Shaping a nanobody against an archaeal methyltransferase domain protein

The target is a methyltransferase domain-containing protein from Archaea, and the sequence used here may be just one domain of it. The site combines a largely hydrophobic helix, the polar loop that follows it, and several neighbouring loops.

The target sequence is: MFPSDPLQAPLWAVLASLTHARRIMEVGCGHGYTAAVMASAAGPDCCVDTIQEDPDHASLAEQSFEQRGLSARIRVLRGRGQNVLPRLKSRYDIVFPDGDWREYPGYIPYLRRLTRPGSIVVTANLNPLFGGWGGRLPGKQAIQTYLTRLARDPHFRTYVVPGEWH

The starting binder is a nanobody with this sequence: QVQLQESGGGLVQAGGSLRLSCAVSGSISSILRMDWYRQAPGKQRELVASLAINGLTKYADSVKGRFTITRDNAKNTVYLQMNSLKPEDTAVYYCHALSLGFGGGFSLDHYWGQGTQVTVSS

Modelled complex:
């Protein structure tokens, strides 16, 4: 099931469908739209865990999931990504960091533990790398550290796709 | 680029078994999913079995429990084991790969083998 909006399906939703993903981890729930699209695209056998730091946003997301009939398939994990990720014991088919890019290097130890061979990590919000933040050292450095460490990790194959993300 | 070569088709009696093979070469590391499709005369091509990079599988309802898709990574070969064959399984069977392309953005590339005929006699 796709959203009623005629917008193009996002890459992460397409990947969830095409790989038959059954377990998805999202870091950065927002108001729940991304998690709902992923669960819908992957089909009824897919469950999504989504991390939300803000208690009000978490509540709104849960309400949205119930209204869409997705409450049994999407679980909101309350807290900061850095506090929630270490406590997780499940392995995921897709892990989708889409939050504060400054935290991404700290996620790397958990990406190895939370994935298995054939799992896909899709990292969003890389705009500072592609020119949105030009000479701003701390933002660019955090993203470069993340990408460099993943590229050197023998458990990952890393691709960076340049382009507009709208 | 990905090249696919099917083999193992043929004529078999109803109730029998066949194993189809699909040898995979080229840019294997970008493959997200390997599939078997079939097309009977006068019908549209249909998905039979699917094996994603994460090891998860899906099957058409008409073949569930009788067909099994597997992969041998050492041989870069995908198999379709077909058991308890029925005349309705008669078709040309195609190996299909779905791959990520990286050229100015993400694209999904589709690769097809030439097909192998499976004929199930009653």
């Amino acid at each position: 099931m796709f959203p009623s909006d005629p917008l193009q399906a996002p890459l992460w939703a397409v990947l969830a469908s095409l790989t038959h993903a059954r377990r998805i981890m999202e870091v950065g729930c927002g108001h729940g739209y991304t998690a709902a699209v992923m669960a819908s695209a992957a089909g009824p056998d897919c469950c999504v865990d989504t991390i939300q730091e803000d208690p009000d946003h978490a509540s709104l997301a849960e309400q949205s999931f119930e209204q869409r009939g997705l409450s049994a398939r999407i679980r909101v994990l309350r807290g900061r990504g850095q506090n929630v990720l270490p406590r997780l014991k499940s392995r995921y088919d897709i892990v989708f960091p889409d939050g504060d890019w400054r935290e991404y290097p700290g996620y790397i130890p958990y990406l190895r533990r939370l994935t298995r061979p054939g799992s896909i990590v899709v990292t969003a919000n890389l705009n500072p790398l592609f020119g949105g933040w030009g000479g701003r050292l701390p933002g660019k450095q955090a993203i470069q550290t993340y990408l460099t460490r993943l590229a050197r990790d023998p458990h990952f194959r890393t691709y960076v796709v340049p382009g507009e993300w709208h | 680029q990905v090249q696919l070569q099917e083999s193992g088709g043929g004529l078999v009696q109803a109730g029998g078994s066949l194993r189809l093979s699909c040898a995979v070469s080229g840019s294997i590391s970008s493959i997200l999913r390997m599939d078997w499709y079939r097309q009977a005369p006068g019908k549209q091509r249909e998905l039979v079995a699917s094996l994603a990079i994460n090891g998860l599988t899906k099957y058409a309802d008409s073949v569930k429990g009788r067909f099994t898709i597997t992969r041998d990574n050492a041989k870069n070969t995908v198999y379709l084991q077909m058991n308890s064959l029925k005349p309705e399984d008669t078709a040309v069977y195609y190996c299909h790969a779905l791959s990520l392309g990286f050229g100015g953005g993400f694209s999904l590339d589709h690769y097809w083998g030439q097909g192998t005929q499976v004929t199930v006699s009653s």

Residues are numbered sequentially along each chain, without an antibody numbering scheme. The nanobody's binding loops are CDR1, CDR2 and CDR3. At the outset, CDR1 and CDR3 cover the target's helical Leu11, Leu15 and Leu18, while CDR2 lies against the target's Thr19, His20 and Arg22.

All structures here, and all verdicts on whether binding rises, falls or holds, are computed rather than measured. Each candidate is built from and compared with the best design so far, called the reference.

What does L32M/L108Y do to the starting design? It underperforms badly in silico. The binder's Leu32 in CDR1 and Leu108 in CDR3 rest on the target's Leu15 and Leu18, respectively, but the candidate cannot be placed reliably on the target. A flexible methionine or a bulky tyrosine may disturb this leucine-to-leucine packing, though the two effects cannot be separated.

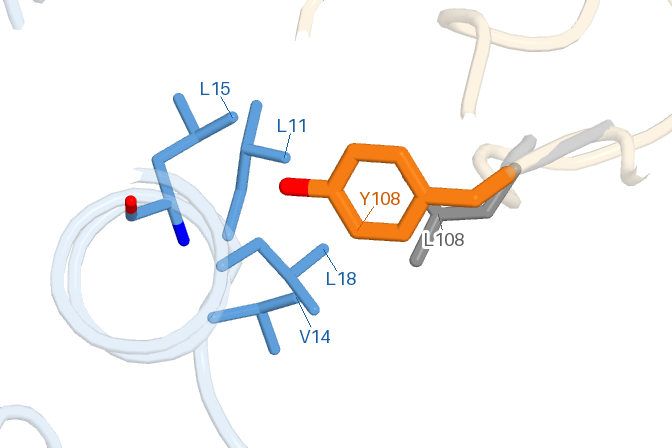
L108Y is overlaid on the reference pose, with the old side chain in gray, the new one in orange, and the target's Leu11, Val14, Leu15 and Leu18 in blue. The close-ups each come from a single predicted structure, whose polar contacts are dashed; the description keeps to bonds found in a majority of the models.

How does N54F/F102W fare? The pair is predicted to weaken binding greatly. In CDR2, Asn54 hydrogen bonds to the backbone of the target's Thr19 and touches its Gly118, while Phe102 in CDR3 lies against the target's Tyr159 and Val161. No dependable complex emerges for the candidate. Phenylalanine cannot supply asparagine's hydrogen bond and tryptophan needs extra room, so either could be responsible.

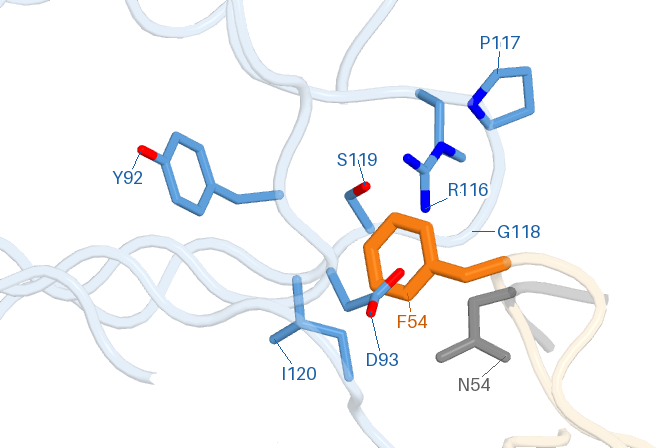
N54F is overlaid on the reference pose near the target's Asp93, Pro117, Gly118 and Ile120.

What happens with L32Y/L108F? This candidate is predicted to be strongly deleterious. Both binder leucines that meet the target's Leu15 and Leu18 become aromatic, and the binding orientation becomes uncertain. Rigid rings may fit poorly against the helix at one or both positions. The starting design remains the reference.

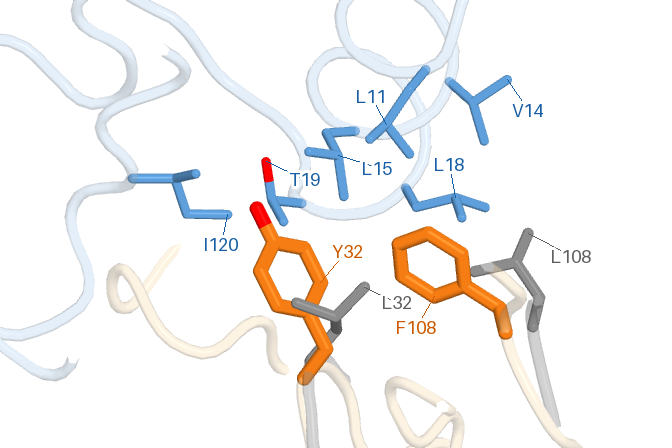
L32Y and L108F are overlaid on the reference pose beside the target's Leu11, Leu15, Leu18 and Thr19.

What is the effect of L98I/G104R in CDR3? The candidate outperforms the reference in silico, and both substitutions are carried forward. Ile98 sits on the target's Leu18, as leucine did, and position 104 makes no lasting target contact as either glycine or arginine.

Elsewhere, the binder's Leu108 gains contact with the target's Val14, and its Arg33 trades a hydrogen bond to the target's Leu18 backbone for packing against His20. The binder's Ala52 and Ile53 ease away from the target's His20 and Gly118. Isoleucine's different branching may adjust the fit, but the contacts do not clearly explain the gain.

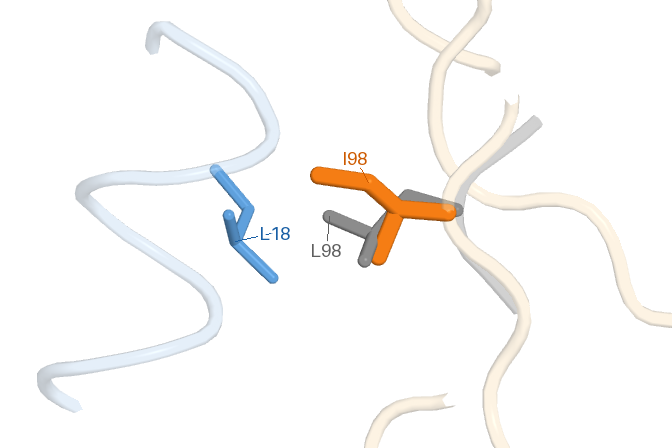
L98I is shown beside the target's Leu18.

How does I53P/F106W compare? It underperforms in silico. Position 53 in CDR2 only grazes the target before and after, and Trp106 in CDR3 covers the target's Leu11 and Val14, as phenylalanine did. The binder's Asn54, however, switches its hydrogen bond from the target's Thr19 backbone to Asp93. The neighbouring proline may reshape CDR2, although a cost from the larger ring is also possible.

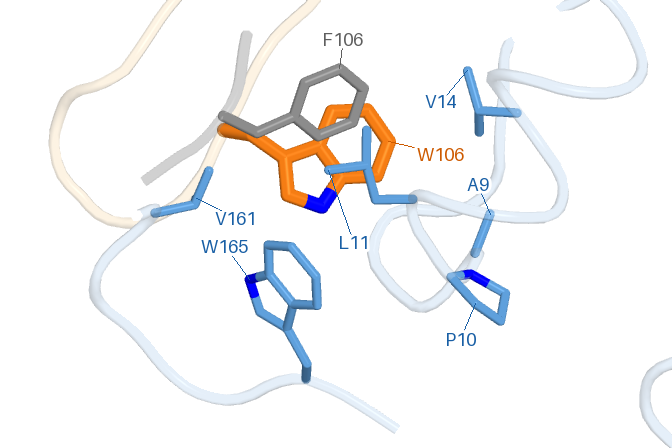
F106W is shown with the target's Leu11, Val14, Val161 and Trp165.

Does S29E/G105F change anything? It is predicted to be roughly neutral, so the reference stands. Glu29 in CDR1 keeps the backbone hydrogen bond to the target's Arg157 and adds packing against it. In CDR3, Phe105 reaches the target's Glu164, whereas glycine only brushed its Val161 and Pro162. The binder also shifts, and its Leu108 leaves the target's Val14, which may offset the added contacts.

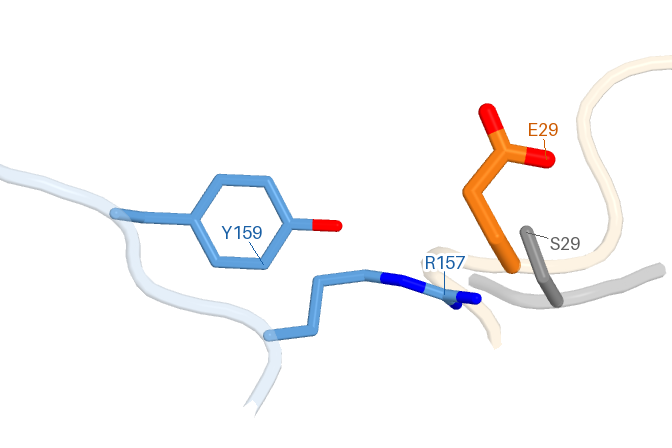
S29E is shown with the target's Arg157 and Tyr159.

What about R33S on its own? This substitution is predicted to weaken binding sharply. Arg33 in CDR1 lies against the target's Leu18 and His20, spanning the junction of helix and loop. With serine there, the nanobody has no convincing placement. Arginine offers a long stretch of hydrocarbon and a polar tip, and serine is probably too short to replace either.

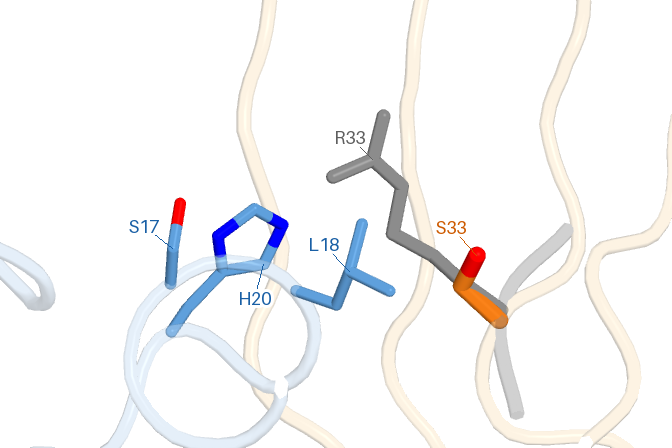
R33S is shown with the target's Ser17, Leu18 and His20.

Where does G101S/F106I lead? The pair is predicted to be beneficial, and this candidate becomes the reference. Position 101 in CDR3 has no persistent target contact in either form. Phe106 touched the target's Leu11 and Val14, whereas Ile106 meets its Leu7, Leu11 and Val161. New hydrogen bonds also link the binder's Ser29 to the target's Arg157, and the backbone of the binder's Leu108 to that of the target's Asp5. A compact, branched side chain may nestle better into this hydrophobic patch, but serine could also help by restraining the glycine-rich loop.

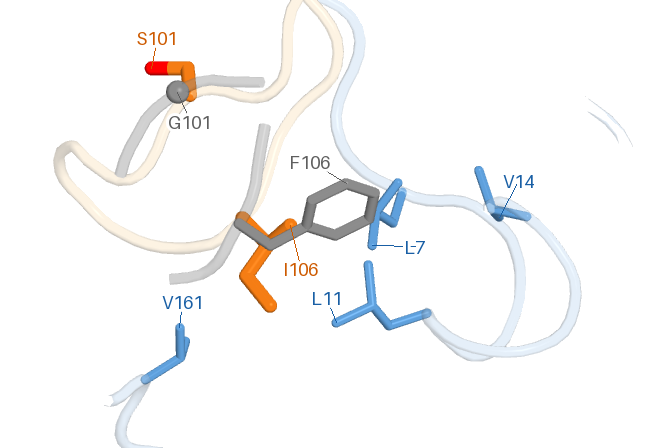
G101S and F106I are shown with the target's Leu7, Leu11, Val14 and Val161.

What comes of A52G/L56I in CDR2? The candidate performs about as well as the reference in silico and is not adopted. Ala52 rests on the target's Thr19, which glycine only skims. Ile56 preserves leucine's contacts with the target's His20 and Arg22. The interface appears to tolerate this combination of a lost methyl group and a similar hydrophobic side chain.

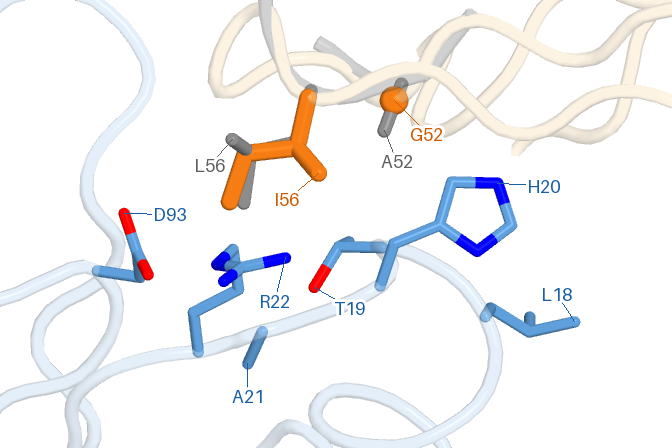
A52G and L56I are shown with the target's Thr19, His20, Arg22 and Asp93.

And A52V alone? The prediction is strongly deleterious. Valine still touches the target's Thr19, but the binder's Arg33 loses its packing against the target's Leu18 and His20, and the binder's Ser50 loses its hydrogen bond to that histidine. The extra methyl groups probably act as a wedge, keeping neighbouring residues from reaching the target.

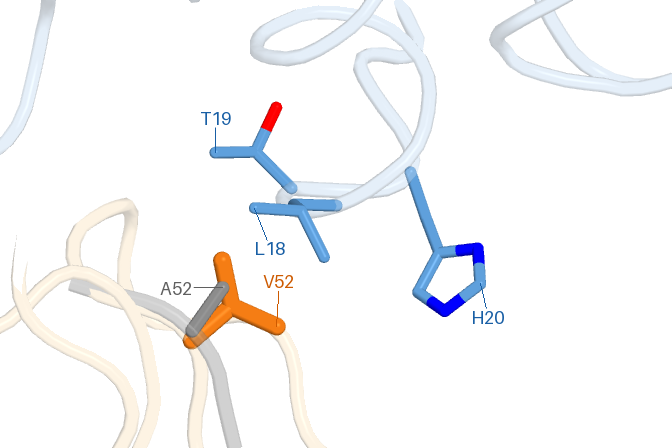
A52V is shown with the target's Leu18, Thr19 and His20.

How does the design respond to L56N? The substitution is predicted to strengthen binding and joins the reference. Asn56 retains leucine's packing against the target's His20 and Arg22, while adding hydrogen bonds to the His20 backbone and to the target's Asp93. Next door, the backbone of the binder's Thr57 now bonds to the target's Arg22. An amide seems to suit this polar patch because it fills a similar space while pairing with groups that leucine cannot.

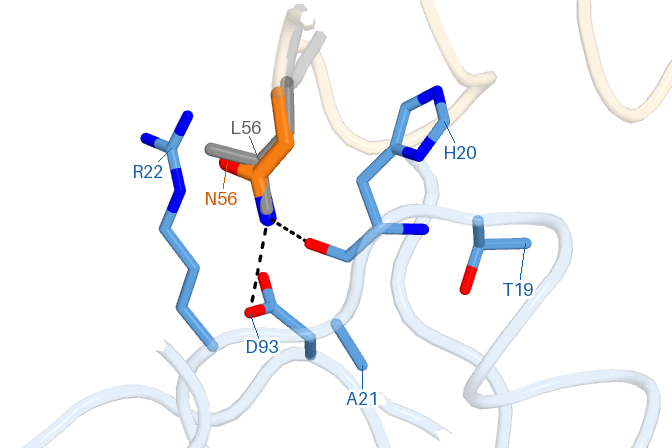
L56N is shown with the target's His20, Ala21, Arg22 and Asp93.

What does N54T/N56V bring? This candidate underperforms the reference in silico. Thr54 preserves the hydrogen bond to the target's Thr19 backbone, though its packing moves from the target's Gly118 to Thr19 and Asp93. Val56 still touches the target's His20 and Arg22, but lacks asparagine's hydrogen bonds. Their loss is a plausible cause, despite some new packing along the helix, and threonine may contribute too.

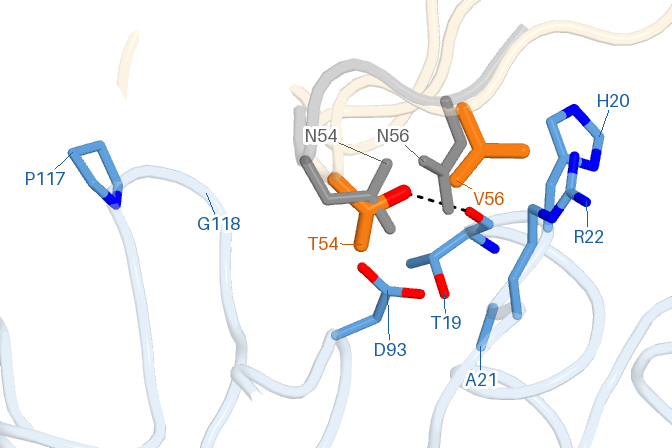
N54T and N56V are shown with the target's Thr19, His20, Arg22, Asp93 and Gly118.

How does S50P/F102Y perform? It is predicted to weaken binding substantially. Ser50 in CDR2 both touches and hydrogen bonds to the target's His20, which proline hardly reaches. Tyr102 keeps phenylalanine's contact with the target's Val161 but loses Tyr159. The whole binder shifts, loosening the hold of its Arg33 and Asn56. Disruption around the target's His20 may explain much of this, although neither substitution is tested alone.

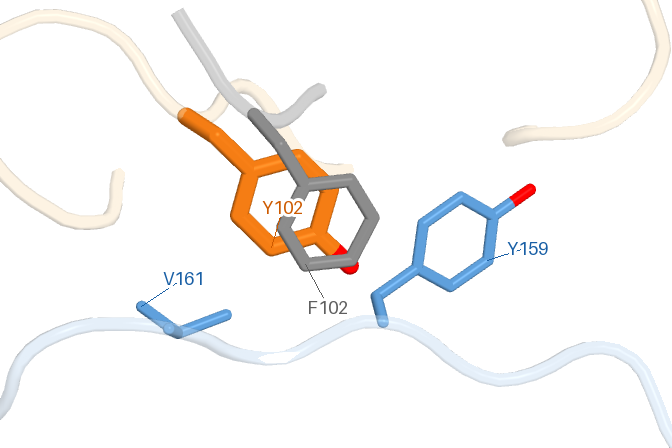
F102Y is shown with the target's Tyr159 and Val161.

What follows from N56D/L108I? The candidate underperforms by a wide margin in silico. Asp56 forms a salt bridge with the target's Arg22 and hydrogen bonds to its His20, but the bond to the target's Asp93 disappears, as does the binder's Thr57 bond to Arg22. Ile108 stays on the target's Leu18. A negative charge close to Asp93 may cost more than the salt bridge returns, though altered branching at position 108 could also matter.

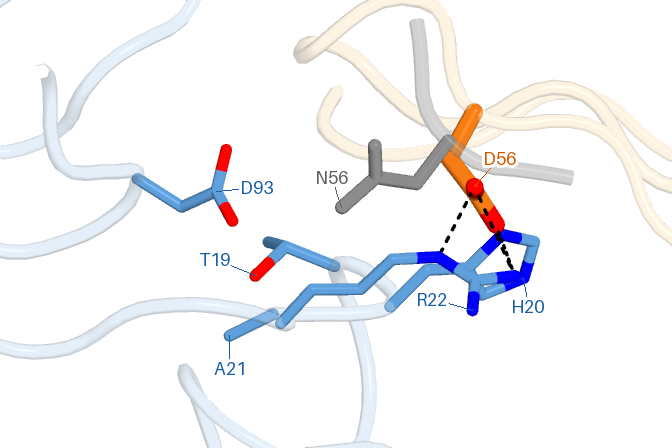
N56D is shown with the target's His20, Arg22 and Asp93.

What does A52Q do? It is predicted to be severely deleterious. Alanine tucks against the target's Thr19, whereas glutamine leaves the binder without a credible docked position. Together with the valine and glycine candidates, this suggests that position 52 has room for little more than a methyl group.

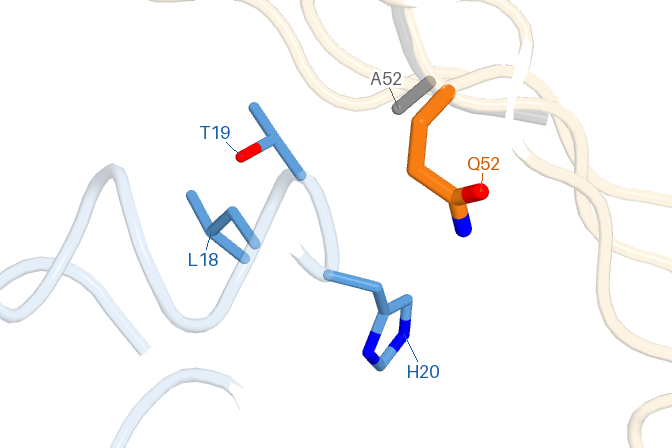
A52Q is shown with the target's Leu18, Thr19 and His20.

The best design overall carries L56N/L98I/G101S/G104R/F106I. It far outperforms the starting nanobody in silico, and its interface is predicted with moderate confidence.

Its sequence is: QVQLQESGGGLVQAGGSLRLSCAVSGSISSILRMDWYRQAPGKQRELVASLAINGNTKYADSVKGRFTITRDNAKNTVYLQMNSLKPEDTAVYYCHAISLSFGRGISLDHYWGQGTQVTVSS

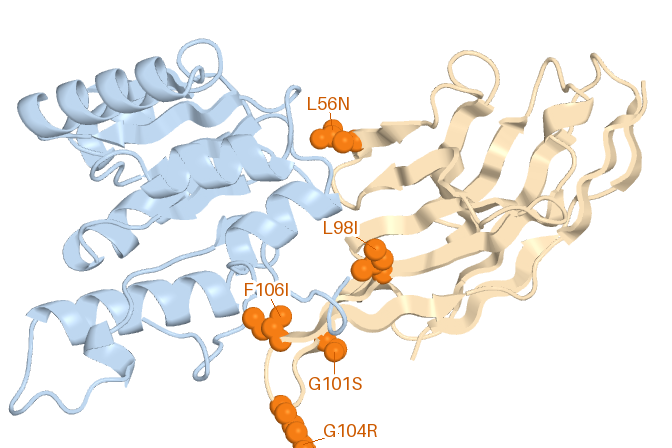
The whole final complex is shown with the target in pale blue, the binder in pale orange, and side chains that differ from the start as orange spheres.

Around the target's Thr19, His20, Arg22 and Asp93, the predictions favor a close fit rich in hydrogen bonds. The binder supplies these through Ser50, Asn54 and Asn56, with a small Ala52 allowing close approach and a long Arg33 reaching across to the helix. The evidence is clearest at positions 33, 52 and 56, where single substitutions isolate the effect.

On the hydrophobic side, the predictions favor aliphatic binder residues: Ile98 and Leu108 against the target's Leu18, and Ile106 against its Leu11 and Val161. The binder's Phe102 adds a ring against the target's Tyr159 and Val161. These preferences are less certain because they come from paired substitutions, and any role for Ser101 or Arg104 remains unresolved.

The predictions argue against enlarging the binder's Ala52 or cutting its Arg33 down to serine. More tentatively, they disfavor prolines in CDR2, a negative charge at position 56, aromatic residues at 32, 54 or 108, and larger aromatic side chains at 102 or 106.